Mutations in an antibody Fv designed against a Patescibacteria response regulatory domain

The target was a response regulatory domain-containing protein from the Patescibacteria group, with the sequence: MKVLIIEDDLFFQKFYSTKLTEVGFTADVASDGEQGIAKAREFMPDLIILDIIMPKRDGFGFLEDVAQDEGLKKIPILVFSTLGQEQDVQKALSLGAVGYVNKTFFDFDKLKERIEEAIKAKRP

The starting antibody Fv had the sequence: VH: QVQLVQSGAEVKKPGASVKVSCKASGYTFTDYFMHWVRQAPGQGLEWMGRITVIRGTTKYAPRLQDRVTMTRDTSTSTVYMELSSLRSEDTAVYYCARLGIISPGYWGQGTTVTVSS VL: DVVMTQSPLSLPVTLGQPASISCKSSQSLDGLFFWGDLNWFQQRPGQSPRRLIYWTSNRLSGVPDRFSGSGSGTDFTLKISRVEAEDVGVYYCMQNNRGSTTFGQGTRLEIK

The site centred on the target helix carrying Glu86, Gln87, Gln90, Leu93 and Ser94. CDR-H3 met Glu86 at one end, CDR-H1 lay alongside the helix, and CDR-H2 reached Ser94 at the other end. Aromatic residues of CDR-L1 covered Leu93 and extended toward Val98, Phe106 and Arg114.

All structures and binding outcomes described here were computational predictions, and none came from an assay. Antibody residues are labelled heavy or light and numbered sequentially along each chain; unlabelled residues belong to the target. Each variant was made from, and compared with, the best design so far, called the template.

(1) Glycine in place of heavy Asp31, together with alanine in place of heavy Thr52, was predicted to diminish binding. The aspartate had hydrogen-bonded to Gln87 and rested against Gln87 and Lys91, whereas glycine only grazed the helix. Alanine gave up the threonine's contact with Ser94. Either loss could have been responsible, and the starting design remained the template.

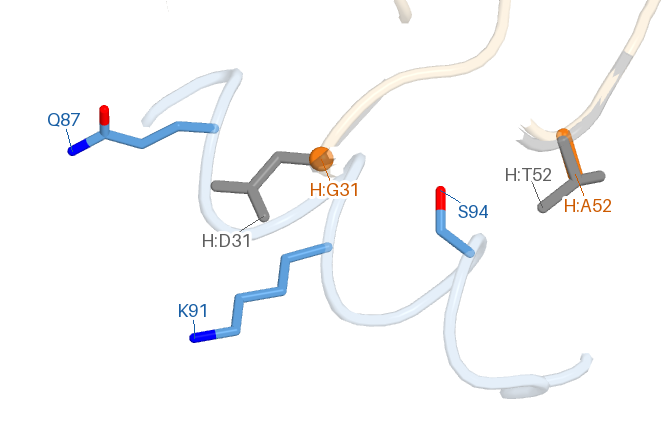
Heavy Gly31 and Ala52 near target Gln87, Lys91 and Ser94, with old side chains gray, new ones orange and target residues blue. The close-ups each come from a single predicted structure, whose polar contacts are dashed; the text follows the consensus of the predictions, so the two can differ.

(2) With tyrosine in place of heavy Gly100 and glycine in place of light Leu32, predicted affinity was much lower. The original residues had made only glancing contacts, heavy Gly100 with Glu86 and Gln90 and light Leu32 with Arg114 and Glu117. The variant could not be placed reliably on the target. Tyrosine may have crowded the helix, but its effect was not isolated.

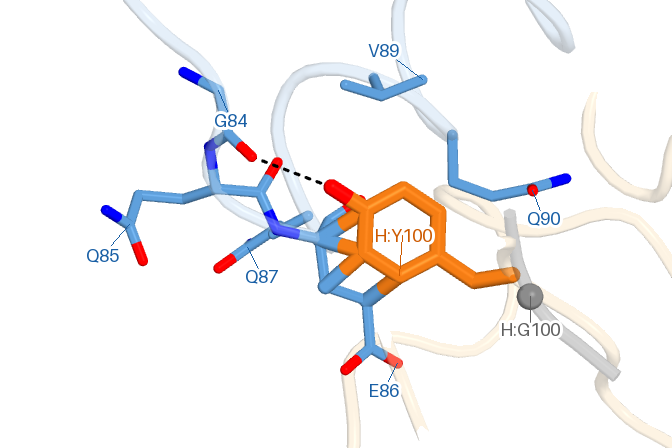
Tyrosine in place of heavy Gly100, near target Glu86, Gln87 and Gln90.

(3) Methionine in place of light Gly31 left predicted binding essentially unchanged. The glycine had just brushed Arg114 and Glu117, and the longer side chain found no lasting partner, suggesting a peripheral position. The mutation was not kept.

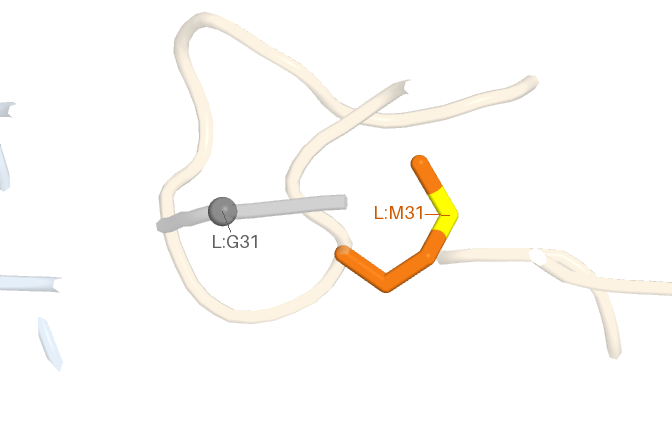
Methionine in place of light Gly31, with the template superimposed on the variant.

(4) Isoleucine in place of heavy Tyr32, combined with asparagine in place of heavy Ile102, was strongly disfavored by the calculation. The tyrosine had lain against Gln87 and Gln90, and heavy Ile102 against Gln85 and Glu86. No dependable model of the complex emerged, so the cost could not be divided between the two loops.

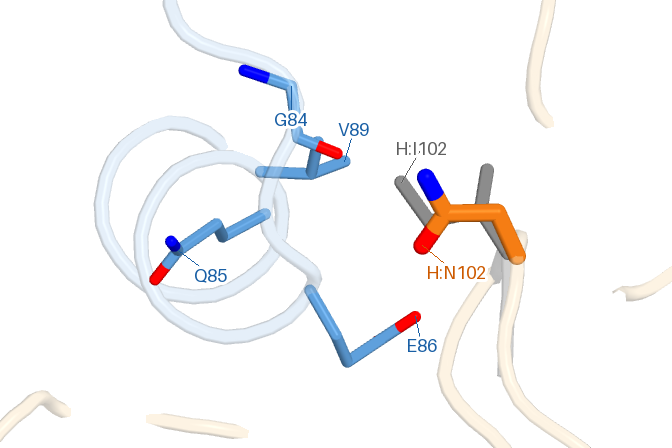
Asparagine in place of heavy Ile102, overlaid on the template's pose near target Gln85 and Glu86.

(5) Methionine in place of light Phe33 made little difference to predicted affinity. The ring had leaned on Phe106 and Arg114, while methionine only skimmed Leu78. The ring's contacts therefore seemed to contribute little, although the template kept its phenylalanine.

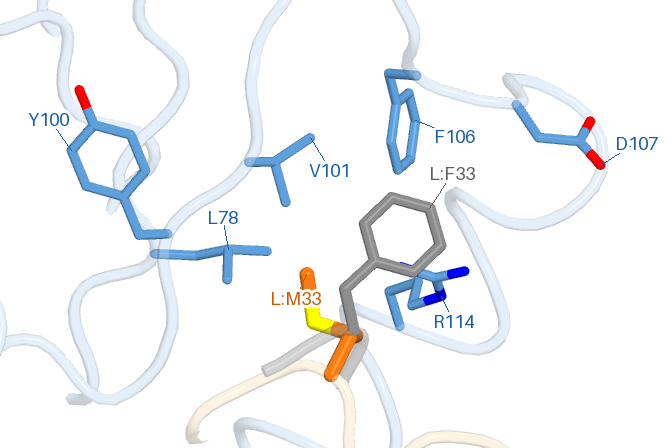
Methionine in place of light Phe33, near target Leu78, Phe106 and Arg114.

(6) Serine in place of heavy Ile102 was predicted to destabilize the complex. It preserved the backbone hydrogen bond to Glu86 and added a side-chain bond, but lost the packing against Gln85 and Glu86. Heavy Ser103 also ceased to pack against Glu86. New contacts from heavy Arg55 to the Leu95 backbone and from heavy Ile101 to Gln90 did not compensate. Covering Glu86 apparently mattered more than adding a hydrogen bond that water could also supply.

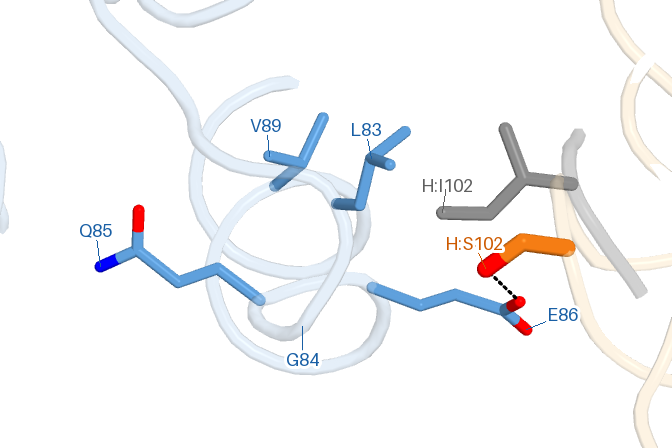
Serine in place of heavy Ile102, near target Gln85, Glu86 and Val89.

(7) Predicted binding was sharply reduced with methionine in place of heavy Thr52. The threonine had sat directly against Ser94, and the variant had no well-defined position on the target. A long side chain probably did not fit where CDR-H2 approached the helix so closely.

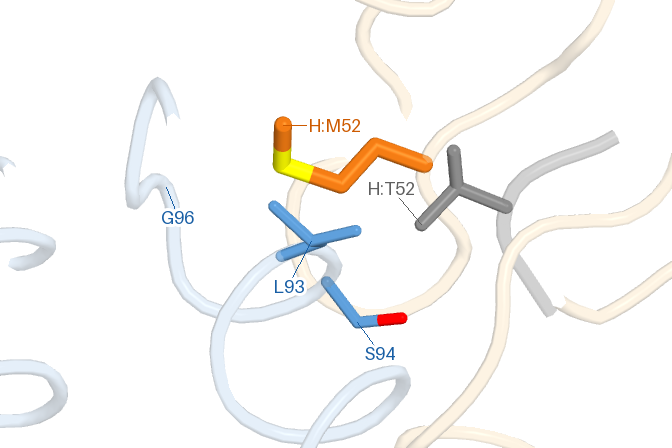
Methionine in place of heavy Thr52, near target Leu93, Ser94 and Gly96.

(8) Serine in place of heavy Thr52 was predicted to boost binding. Where threonine had simply touched Ser94, serine hydrogen-bonded to its backbone, and heavy Ile54 gained contact with Leu95. Heavy Asp31 lost its backbone bond to Ser94, and heavy Ile101 its contact with Val89. Removing the methyl group while retaining the hydroxyl may have let the loop settle more closely. This variant became the template.

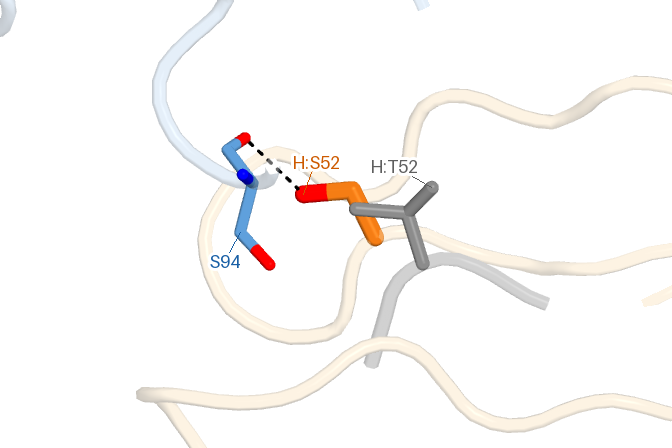
Serine in place of heavy Thr52, beside target Ser94.

(9) Lysine in place of heavy Arg55 lowered predicted affinity. Both side chains were positively charged and both lay against Leu95, so the contacts did not explain the difference.

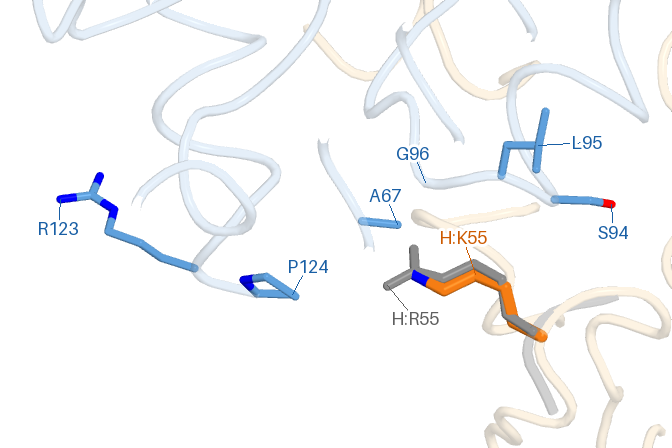
Lysine in place of heavy Arg55, near target Ala67, Leu95 and Pro124.

(10) The calculation disfavored glutamate in place of heavy Ile102 paired with valine in place of light Leu60. Glutamate kept the backbone bond to Glu86 but exchanged nonpolar packing for a negative charge beside that acidic residue. Heavy Phe33 lost its backbone bond to Gln90 and heavy Ser103 its packing against Glu86, although heavy Ile101 gained contacts and light Trp55 bonded to Tyr100. Light position 60 had no lasting target contact before or after, making charge repulsion the likelier, though unproven, cause.

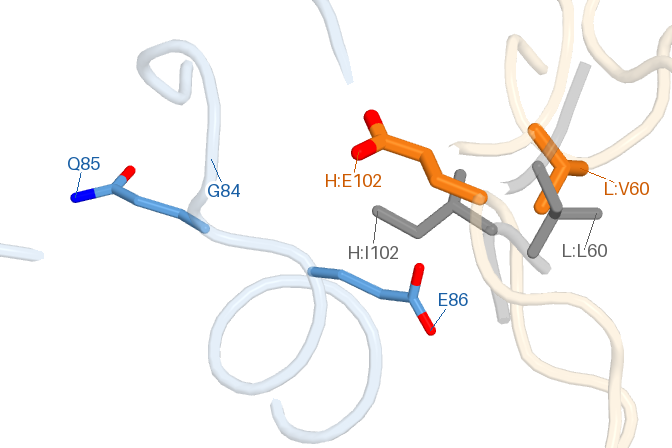
Glutamate in place of heavy Ile102 and valine in place of light Leu60, with target Gly84, Gln85 and Glu86.

(11) With aspartate in place of heavy Ser103, predicted binding was reduced. The backbone bond and packing with Glu86 survived, but two carboxylates now lay close together and presumably repelled one another. Heavy Phe33 lost its backbone bond to Gln90, while heavy Asp31 recovered its own to Ser94.

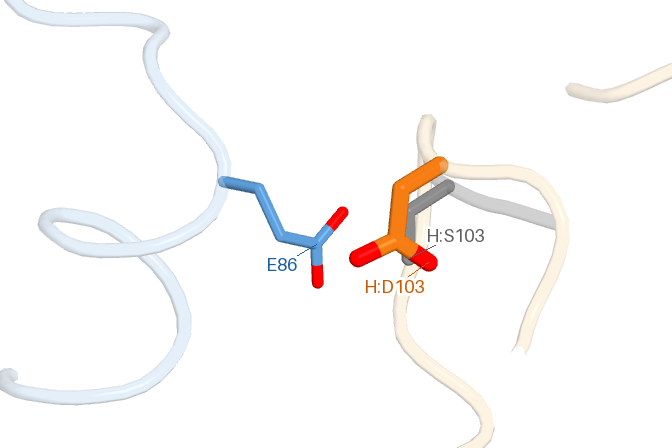
Aspartate in place of heavy Ser103, beside target Glu86.

(12) Predicted affinity was higher with leucine in place of heavy Arg55. Leucine retained the contact with Leu95 and also reached Ala67, and the backbone bond from heavy Asp31 to Ser94 returned. This small nonpolar patch plausibly suited a branched hydrocarbon better than either arginine or lysine. The mutation joined heavy Ser52 in the template.

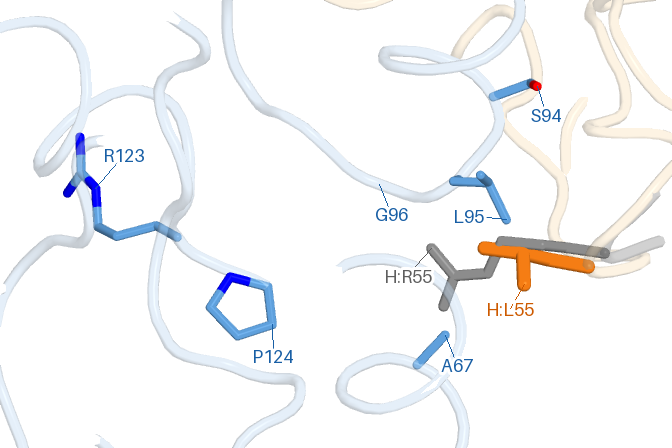
Leucine in place of heavy Arg55, near target Ala67, Leu95 and Pro124.

(13) Leucine in place of heavy Phe33, with tryptophan in place of light Gly31, was predicted to destabilize the complex severely. The phenylalanine had covered Leu93 and Ser94 and bonded through its backbone to Gln90, whereas the glycine had scarcely reached Arg114 and Glu117. The variant yielded no trustworthy binding geometry. Loss of the central ring was a reasonable explanation, but the earlier tolerance of methionine at light position 31 did not guarantee room for tryptophan.

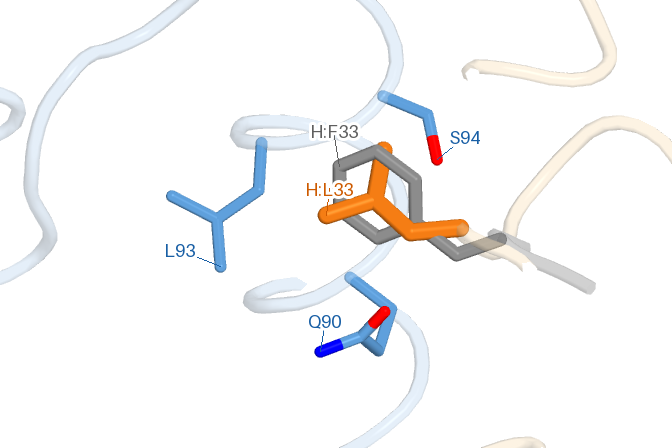
Leucine in place of heavy Phe33, near target Gln90, Leu93 and Ser94.

(14) Threonine in place of heavy Asp31 and histidine in place of heavy Leu55 together gave a far lower predicted affinity. Threonine still lay against Gln87 and Lys91 but lacked the aspartate's hydrogen bond to Gln87 and the main-chain bond with Lys91. Histidine touched Leu95 without reaching Ala67, and heavy Ser52 lost packing against Ser94. Both mutations may have contributed.

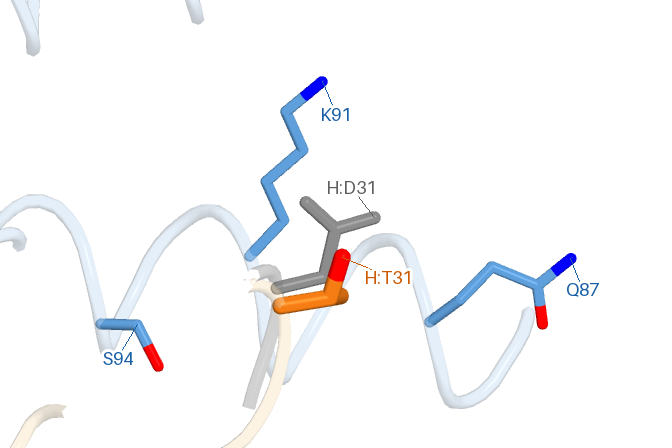
Threonine in place of heavy Asp31, near target Gln87, Lys91 and Ser94.

(15) Phenylalanine in place of heavy Pro104, with aspartate in place of heavy Gly105, was predicted to stabilize the complex. Neither CDR-H3 position had a persistent target contact before or after. Elsewhere, heavy Leu99 gained a backbone hydrogen bond to Gln90 and light Phe34 settled against Leu78 and Gly99, while heavy Asp31 lost its backbone bond to Ser94. The pair may have acted indirectly, by altering the loop's shape or its fit against the light chain, and neither could be credited alone. Both were carried forward.

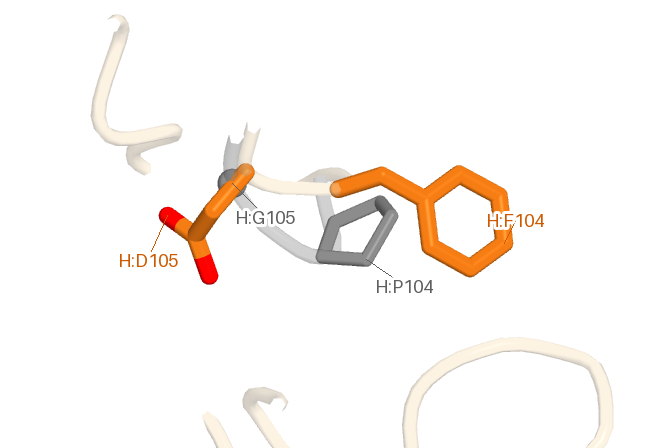
Phenylalanine in place of heavy Pro104 and aspartate in place of heavy Gly105.

Variant 15 was the best design overall, carrying heavy Ser52, Leu55, Phe104 and Asp105 with an unchanged light chain. Its predicted binding was greatly improved over the start, and its interface was modelled with confidence.

Its sequence was: VH: QVQLVQSGAEVKKPGASVKVSCKASGYTFTDYFMHWVRQAPGQGLEWMGRISVILGTTKYAPRLQDRVTMTRDTSTSTVYMELSSLRSEDTAVYYCARLGIISFDYWGQGTTVTVSS VL: DVVMTQSPLSLPVTLGQPASISCKSSQSLDGLFFWGDLNWFQQRPGQSPRRLIYWTSNRLSGVPDRFSGSGSGTDFTLKISRVEAEDVGVYYCMQNNRGSTTFGQGTRLEIK

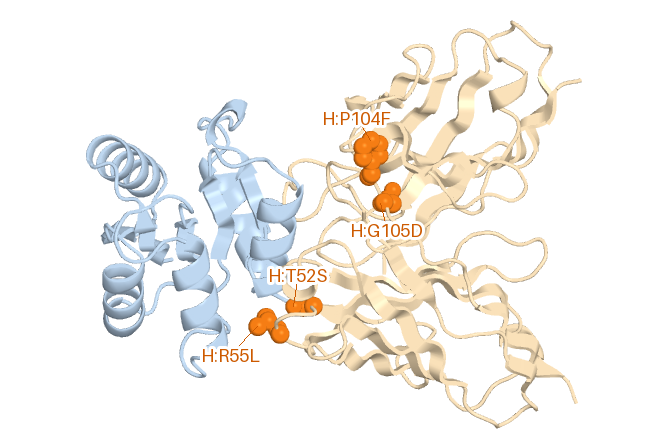
The final complex, with the target pale blue, the antibody pale orange and side chains that differ from the start as orange spheres.

Taken together, the predictions favored a binder that held the helix from Glu86 to Leu95 along its length. At one end, the backbone of heavy residues 101 to 103 hydrogen-bonded to Glu86, with nonpolar isoleucine preferred at 102 and neutral serine at 103. At the other, the calculation favored a small hydroxyl side chain at heavy 52 for the Ser94 backbone, and leucine at heavy 55 for Ala67 and Leu95. Between them, heavy Asp31 bonded to Gln87 and the rings of heavy Tyr32 and Phe33 covered the helix, although these residues were only mutated alongside others. CDR-L1 added aromatic contacts, with some latitude at light 33, and heavy Phe104 and Asp105 appeared to help jointly from outside the interface.

The predictions argued against acidic side chains beside Glu86, a small polar residue at heavy 102, a long side chain at heavy 52 and a positive charge at heavy 55. With less certainty, they also disfavored bulk at heavy 100 and removal of the CDR-H1 aspartate or rings.